Scientist: The starting design is a 77-residue minibinder against a carrier domain-containing protein from Mycoplasma nasistruthionis.

The target sequence is: MEIYILTMKSLVTNIYKSILNTNIKKIIRKKFTTLFLRLLYNYNMEERKLIIINELKRLSKKTNISEDDIIRDLGVDSLDLAELLFEAEERFGVSISDDQLRDVKTVKDIISMFTN

The binder starts as: SPEAEKIIEQIEEVIDATEKAAEKLPPEKKKKVLALLKDVKELLEELKKYQPDFSDEEYIEYLKELLNAAIMVFSLA

Backbone model:
């Protein structure tokens, strides 16, 4: 009887800790997103463009990227692009519609999501 | 861990350098930089408070992200 009670208390405690730990991680992630949004908004439009272009250089491994470049021609696959856009939505609090995703073709299209 | 402590020290060094650099800024820009720096400081204290809830690898990764954010605030100063 006592062994079953102690085992059930331990199981319930472990489940509760797992749920609580997940919430703490979500809170911390949201605070990082808020901080990076505030940082990006303190940069002027030319600086924001440079930050985004440097991220695209990292993802594509290219040294030269122009605003008119077509994303698919840069060698950034659709999974990497989707991850970048999801990070942008999470970090900047930007809601990206399915129509906006379908209209994204060039580097300029991505930049405009972060520059208004 | 020794790696986490080193990154925290680096974050604190960047914070101190940013405060010194901000003293030379016009009042409006100084206010913005110090507000962002306050957010960095608060997030550092929360990471330390909840350190047992993260694996060592997760904790170090968040500290590296925070160091990058601190450096970005410094670049605004």
């Amino acid at each position: 009887m006592e062994i079953y009670i102690l085992t059930m208390k331990s199981l319930v405690t472990n489940i509760y800790k797992s749920i609580l730990n997940t919430n703490i991680k979500k809170i911390i992630r949201k605070k990082f997103t808020t901080l990076f949004l505030r940082l990006l908004y303190n940069y002027n439009m030319e600086e924001r463009k440079l930050i985004i272009i440097n991220e695209l250089k990292r993802l594509s491994k290219k040294t030269n990227i122009s605003e008119d470049d077509i994303i698919r021609d840069l060698g950034v696959d659709s999974l990497d692009l989707a991850e970048l856009l999801f990070e942008a939505e999470e970090r900047f609090g930007v809601s990206i519609s399915d129509d906006q995703l379908r209209d994204v073709k060039t580097v300029k299209d991505i930049i405009s999501m972060f520059t208004n | 861990s020794p790696e986490a402590e080193k990154i925290i020290e680096q974050i604190e060094e960047v914070i101190d350098a940013t405060e010194k650099a901000a003293e030379k800024l016009p009042p409006e820009k100084k206010k913005k930089v110090l507000a962002l720096l306050k957010d960095v400081k608060e997030l550092l204290e929360e990471l330390k408070k909840y350190q047992p809830d993260f694996s060592d690898e997760e904790y170090i990764e968040y500290l590296k992200e925070l160091l990058n954010a601190a450096i970005m605030v410094f670049s605004l100063a």

How does it sit?

Colleague: Every structure and binding effect here is computed, with nothing measured. The binder lays its second and third helices against a largely hydrophobic target surface. Binder L43, L47, Y62, E65 and L66 gather around target F32, while M72 and L76 meet target Y43. Binder D39, E46 and E58 form salt bridges with target R38, K31 and K25, respectively.

Scientist: What happens with Y62P+M72G?

Colleague: This variant ranks far lower than the start. No reliable pose emerges. Binder Y62 had covered target I28 and F32, and M72 had met L39 and Y43. Proline and glycine both destabilize helices, so the third helix probably suffers along with those contacts.

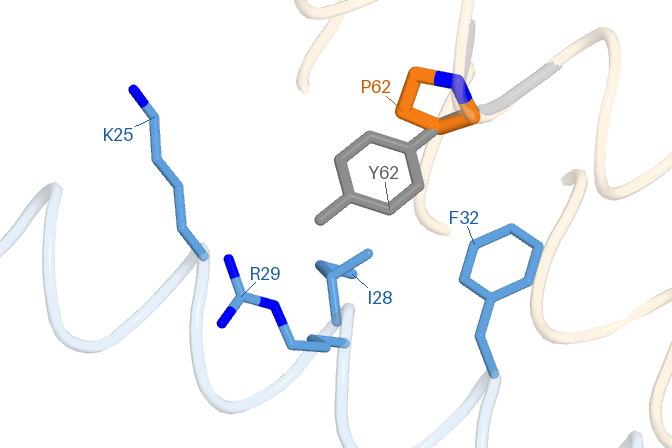
Y62P overlaid on the earlier pose near target K25, I28, R29 and F32, with old side chains gray, new ones orange and target residues blue. Dashes in these pictures mark polar contacts in a single prediction; a bond that most other predictions lack is treated as absent in the text.

Scientist: And P2G+Y62L?

Colleague: It is predicted to bind better and becomes the incumbent. Binder position 2 makes no lasting contact either way. Leucine at 62 keeps target F32 but releases I28, which binder Y50 picks up. Salt bridges appear from binder K29 to target E46 and from binder E58 to target R29. A smaller hydrophobe may let the helices settle, though neither change is isolated.

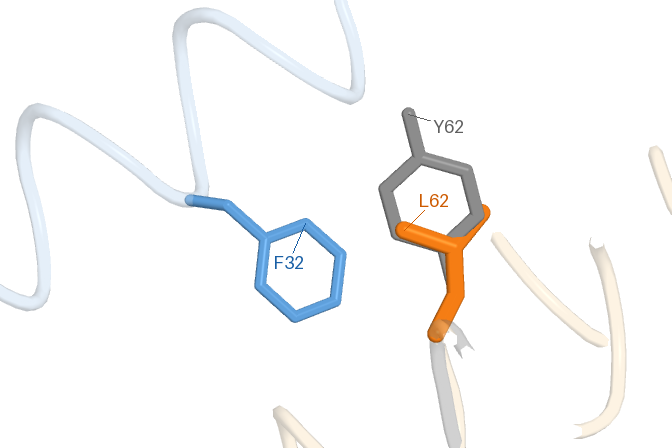
Y62L beside target F32, with the old binder overlaid on the new pose.

Scientist: How does F54Y+L76D fare?

Colleague: The calculation strongly disfavors it. In the binder's loop, tyrosine touches target K25 and I28 as phenylalanine did. Aspartate at 76 hydrogen-bonds to target N42 but gives up leucine's packing against N42 and Y43. Replacing that nonpolar cover with a charge is the likelier cost.

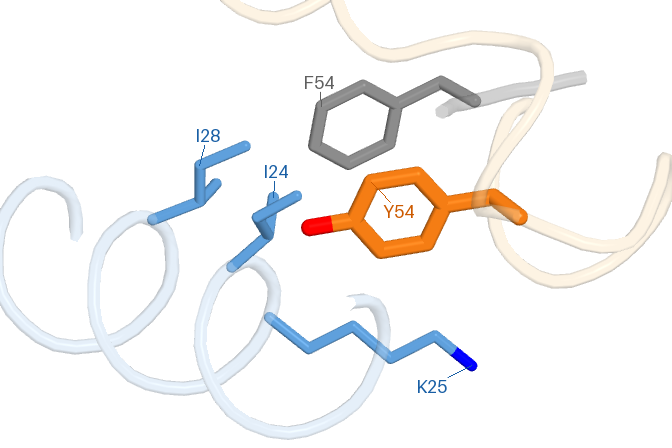
F54Y near target I24, K25 and I28.

Scientist: What about E13S+E42D?

Colleague: The ranking is essentially unchanged, so the incumbent stays. Neither binder position holds a steady contact before or after, which would explain the indifference. Target R29 merely switches partners from binder E58 to E65.

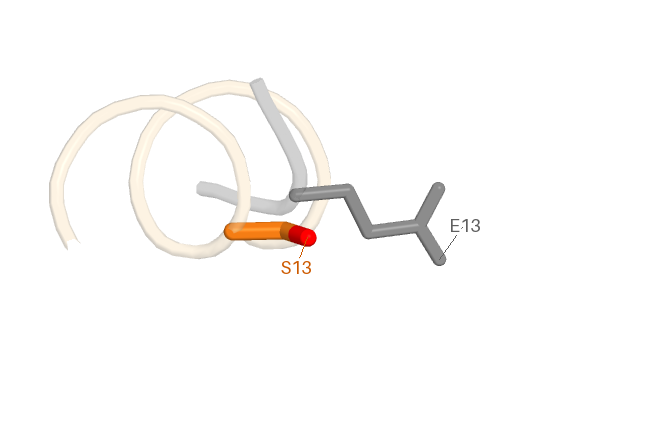
E13S, with no target residue close enough to draw.

Scientist: What does E58K+A69I do?

Colleague: The modelled interaction gets weaker. Binder E58 had paired with target K25 and R29, whereas lysine puts a positive charge beside R29. On the same helix, isoleucine at 69 reaches target F32, L35 and L39 but loses alanine's contact with F36. Repulsion and crowding could both contribute.

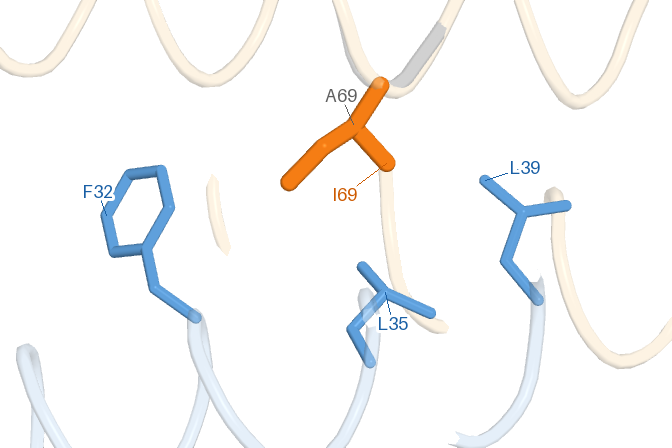
A69I with target F32, L35 and L39, the old binder overlaid on the new pose.

Scientist: And L36P+M72R?

Colleague: That ranks far below the incumbent. Proline at binder 36 still meets target R38 and L39, but probably strains the second helix. Binder M72 had nestled against target F36, L39 and Y43, with a backbone hydrogen bond to Y43. Arginine only grazes the last two, and its charge seems ill suited to this oily patch.

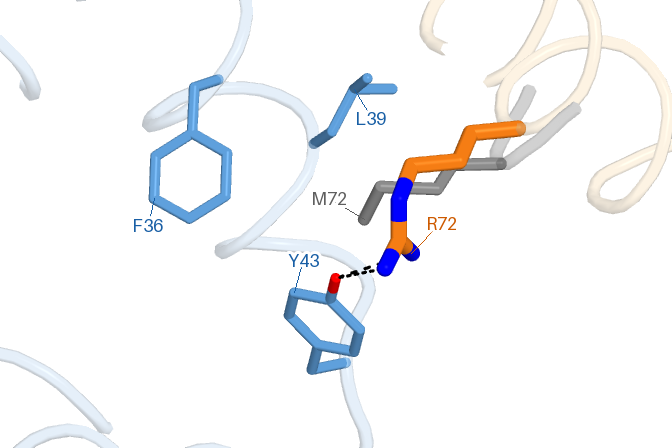
M72R near target F36, L39 and Y43.

Scientist: How about K29R+L36K+S75Y?

Colleague: Predicted binding is much worse, and the pose is too uncertain to read. In the incumbent, binder K29 pairs with target E46, L36 rests on target R38 and L39, and S75 skims target Y43. Lysine at 36 could repel R38, but the three effects cannot be separated.

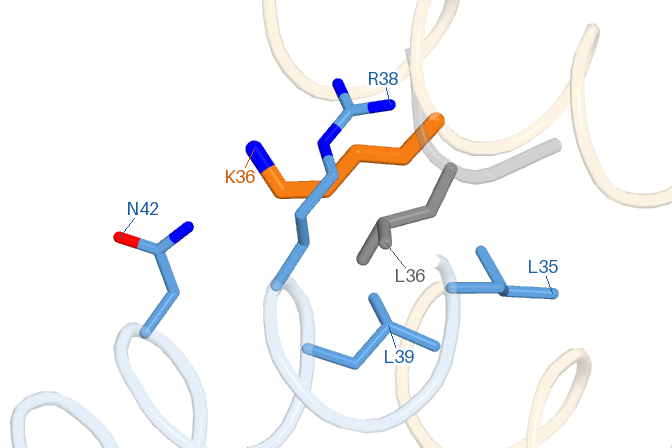
L36K with target L35, R38, L39 and N42.

Scientist: What comes of E46D+I71Q?

Colleague: The variant ranks lower. Binder 71 stays out of steady contact. Aspartate at binder 46 preserves the salt bridge to target K31, but its packing moves from K31 to I28. Glutamate's extra length may matter, and aspartate is also a poorer helix former.

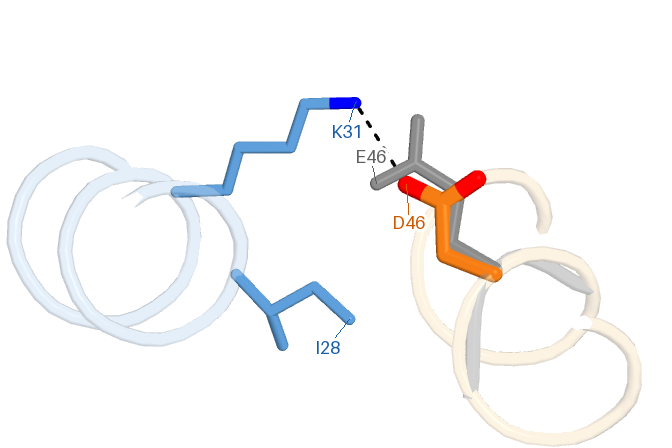
E46D beside target I28 and K31, with the old binder overlaid on the new pose.

Scientist: And E46R+L76M?

Colleague: Here the modelled interaction weakens sharply. Arginine at binder 46 still lies against target K31, but a salt bridge has become a meeting of like charges. Methionine at 76 retains leucine's contacts with target N42 and Y43, so the charge reversal is the more plausible cause.

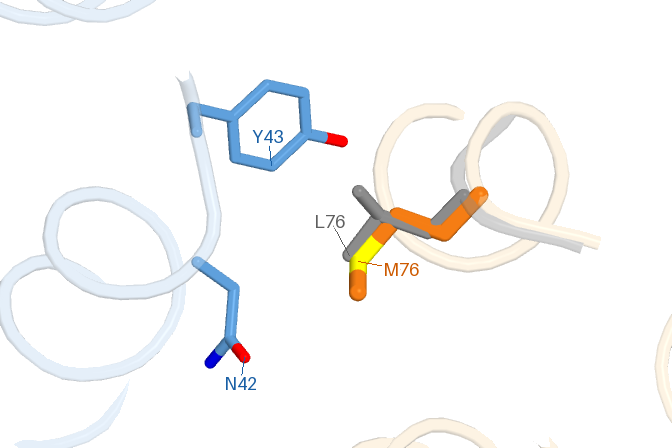
L76M beside target N42 and Y43, with the old binder overlaid on the new pose.

Scientist: Where does K32G+L47F land?

Colleague: It ranks much lower. Binder K32 had only brushed target N42 and N116, and glycine loses even that. Phenylalanine at 47 adds target I28 to leucine's contact with F32, while binder A69 and M72 lose some packing. The ring may pry at the interface, or glycine may loosen the second helix.

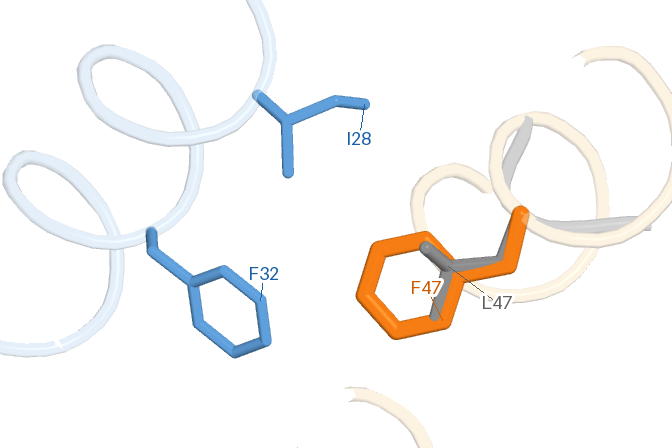
L47F with target I28 and F32, the old binder overlaid on the new pose.

Scientist: What about L62M+A69L+M72W?

Colleague: The calculation disfavors it. Along the binder's third helix, M62 adds target I28, L69 trades target F36 for F32, and W72 extends to target L40 and I51. Binder K29 and E58 lose their bridges to target E46 and R29, though E65 gains others. The contacts don't clearly explain the result, but wider contact evidently need not mean a better fit.

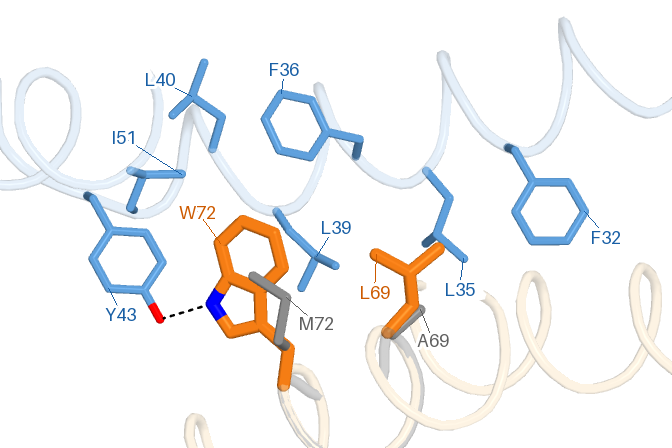
M72W and A69L among target F32, L35, F36, L39, L40, Y43 and I51, with the old binder overlaid on the new pose.

Scientist: And L36S+E65W+M72I?

Colleague: This one is predicted to bind worse. Serine at binder 36 hardly reaches target R38 and L39, where leucine had packed. Tryptophan at 65 leaves target F32 for L11, N14 and I15. Isoleucine at 72 keeps target L39 and finds M8, but loses F36 and Y43. The new contacts apparently don't repay the losses.

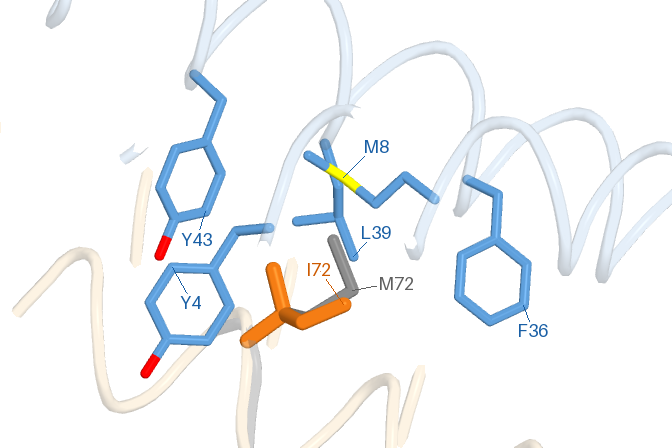
M72I near target Y4, M8, F36, L39 and Y43, with the old binder overlaid on the new pose.

Scientist: How does L36Y+E58D do?

Colleague: It also ranks below the incumbent. Tyrosine at binder 36 retains target R38 and L39 and adds a hydrogen bond to N42. Aspartate at 58 loses both of glutamate's bridges, to target K25 and R29, suggesting that the right charge needs sufficient reach.

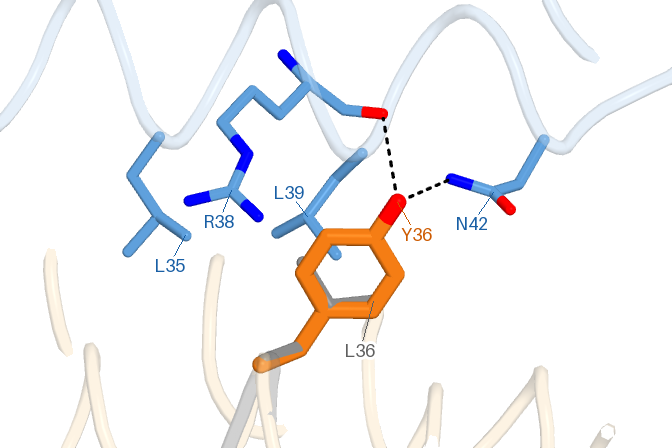
L36Y with target L35, R38, L39 and N42, the old binder overlaid on the new pose.

Scientist: What happens with F54Y+E65L+S75G?

Colleague: The modelled interaction gets stronger, and this becomes the incumbent. Leucine at binder 65 touches target I15, F32 and F36, where glutamate had packed only against F32. Y54 moves onto target I24 and hydrogen-bonds to the backbone of K25, while G75 remains marginal to target Y43. Binder E46 loses its bridge to target K31. Matching leucine to a nonpolar patch plausibly helps, but the credit belongs to the set.

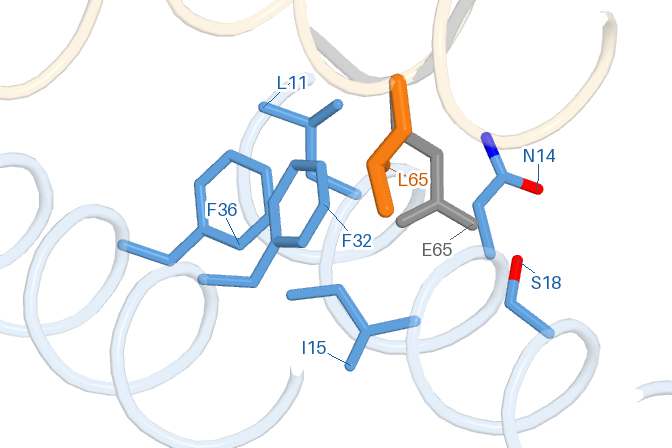
E65L among target L11, N14, I15, S18, F32 and F36, with the old binder overlaid on the new pose.

Scientist: And Y50S+L66A?

Colleague: The variant is predicted to bind far worse. Binder Y50 had leaned on target K25 and I28, which serine scarcely reaches. Alanine at 66 gives up target F32, and the pose shifts, bringing binder Y59 and L63 onto that ring instead. Shrinking both side chains probably removes too much nonpolar support.

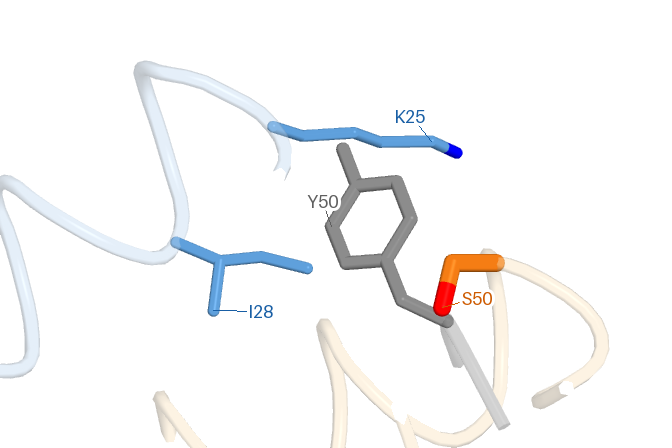
Y50S near target K25 and I28.

Scientist: What of L36R+G75D?

Colleague: It is heavily disfavored by the calculation. Binder 36 had rested leucine against target R38 and now sets a positive charge beside it. Aspartate at 75 stays at the fringe of target Y43, as glycine did. Repulsion is the likelier explanation, consistent with the earlier lysine at 36.

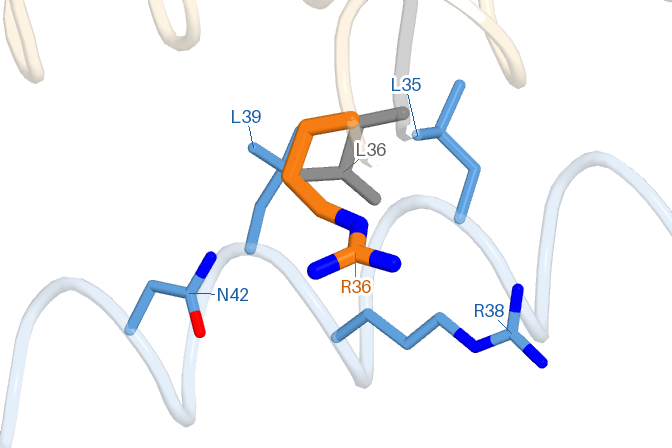
L36R with target L35, R38, L39 and N42.

Scientist: How about L43E+A69I?

Colleague: Predicted binding gets worse. Binder L43 had spanned target I28, K31 and F32, but glutamate keeps only K31. Isoleucine at 69 again loses target F36, while adding I15, F32 and L39. Every variant enlarging A69 ranks lower, hinting at limited room, though each has other changes too.

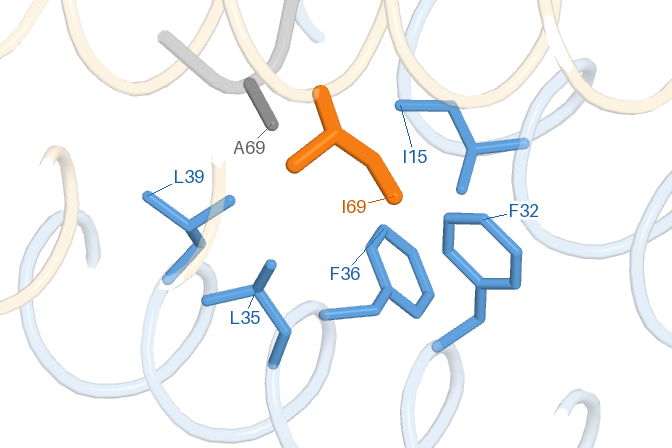
A69I among target I15, F32, L35, F36 and L39.

Scientist: And Y50V+D53A?

Colleague: This ranks higher and takes over as the incumbent. At the end of the binder's second helix, valine at 50 meets target I24 and I28, where tyrosine met K25 and I28. Alanine at 53 exchanges a salt bridge with target K25 for packing against I24. Binder Y54 loses its hydrogen bond but packs against K25. Compact nonpolar groups appear to suit these isoleucines, which also fits the poor result with serine at 50.

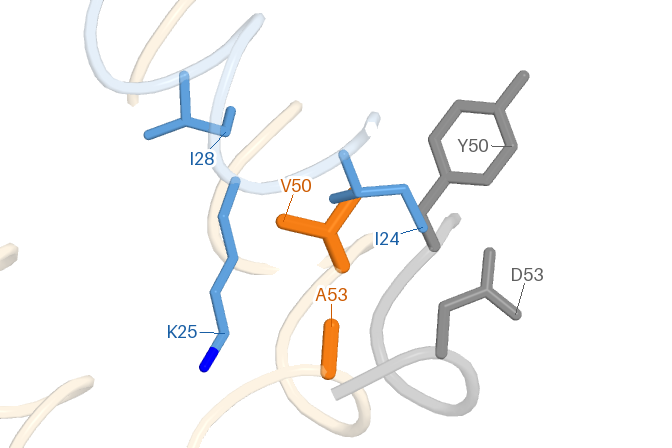
Y50V and D53A beside target I24, K25 and I28.

Scientist: Which design comes out best overall?

Colleague: That last one, carrying P2G+Y50V+D53A+F54Y+Y62L+E65L+S75G. It ranks far above the start, and its interface is predicted with confidence.

Its sequence is: SGEAEKIIEQIEEVIDATEKAAEKLPPEKKKKVLALLKDVKELLEELKKVQPAYSDEEYIELLKLLLNAAIMVFGLA

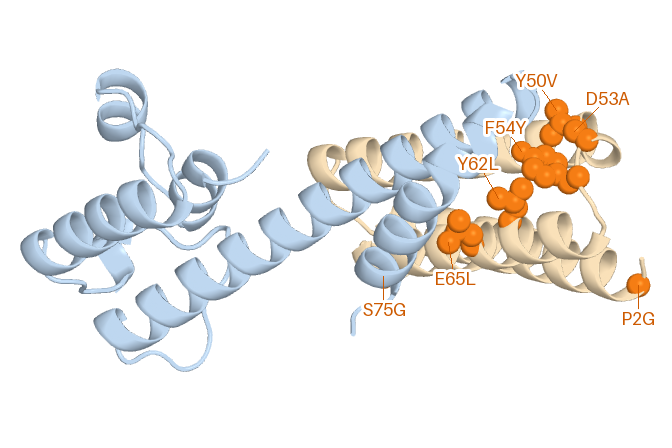
The whole final complex, with the target pale blue, the binder pale orange and side chains differing from the start as orange spheres.

Scientist: So what does this target want from a binder?

Colleague: The predictions favor a fitted hydrophobic face with acidic edges, although combined changes leave individual contributions uncertain. Binder leucines at 43, 47, 62, 65 and 66 surround target F32, and compact V50 and A53 cover target I24. Small A69 sits against target L35 and F36, flexible M72 spans target F36, L39 and Y43, and L36 and L76 flank target L39 and Y43, respectively. Binder D39, E46 and E58 pair with target R38, K31 and K25, with glutamate apparently preferable to aspartate at 46 and 58.

The calculations argue against positive charges at binder 36, 46 and 58, charges at 43, 72 and 76, proline within the contacting helices, and extra bulk at 47, 69 or 72.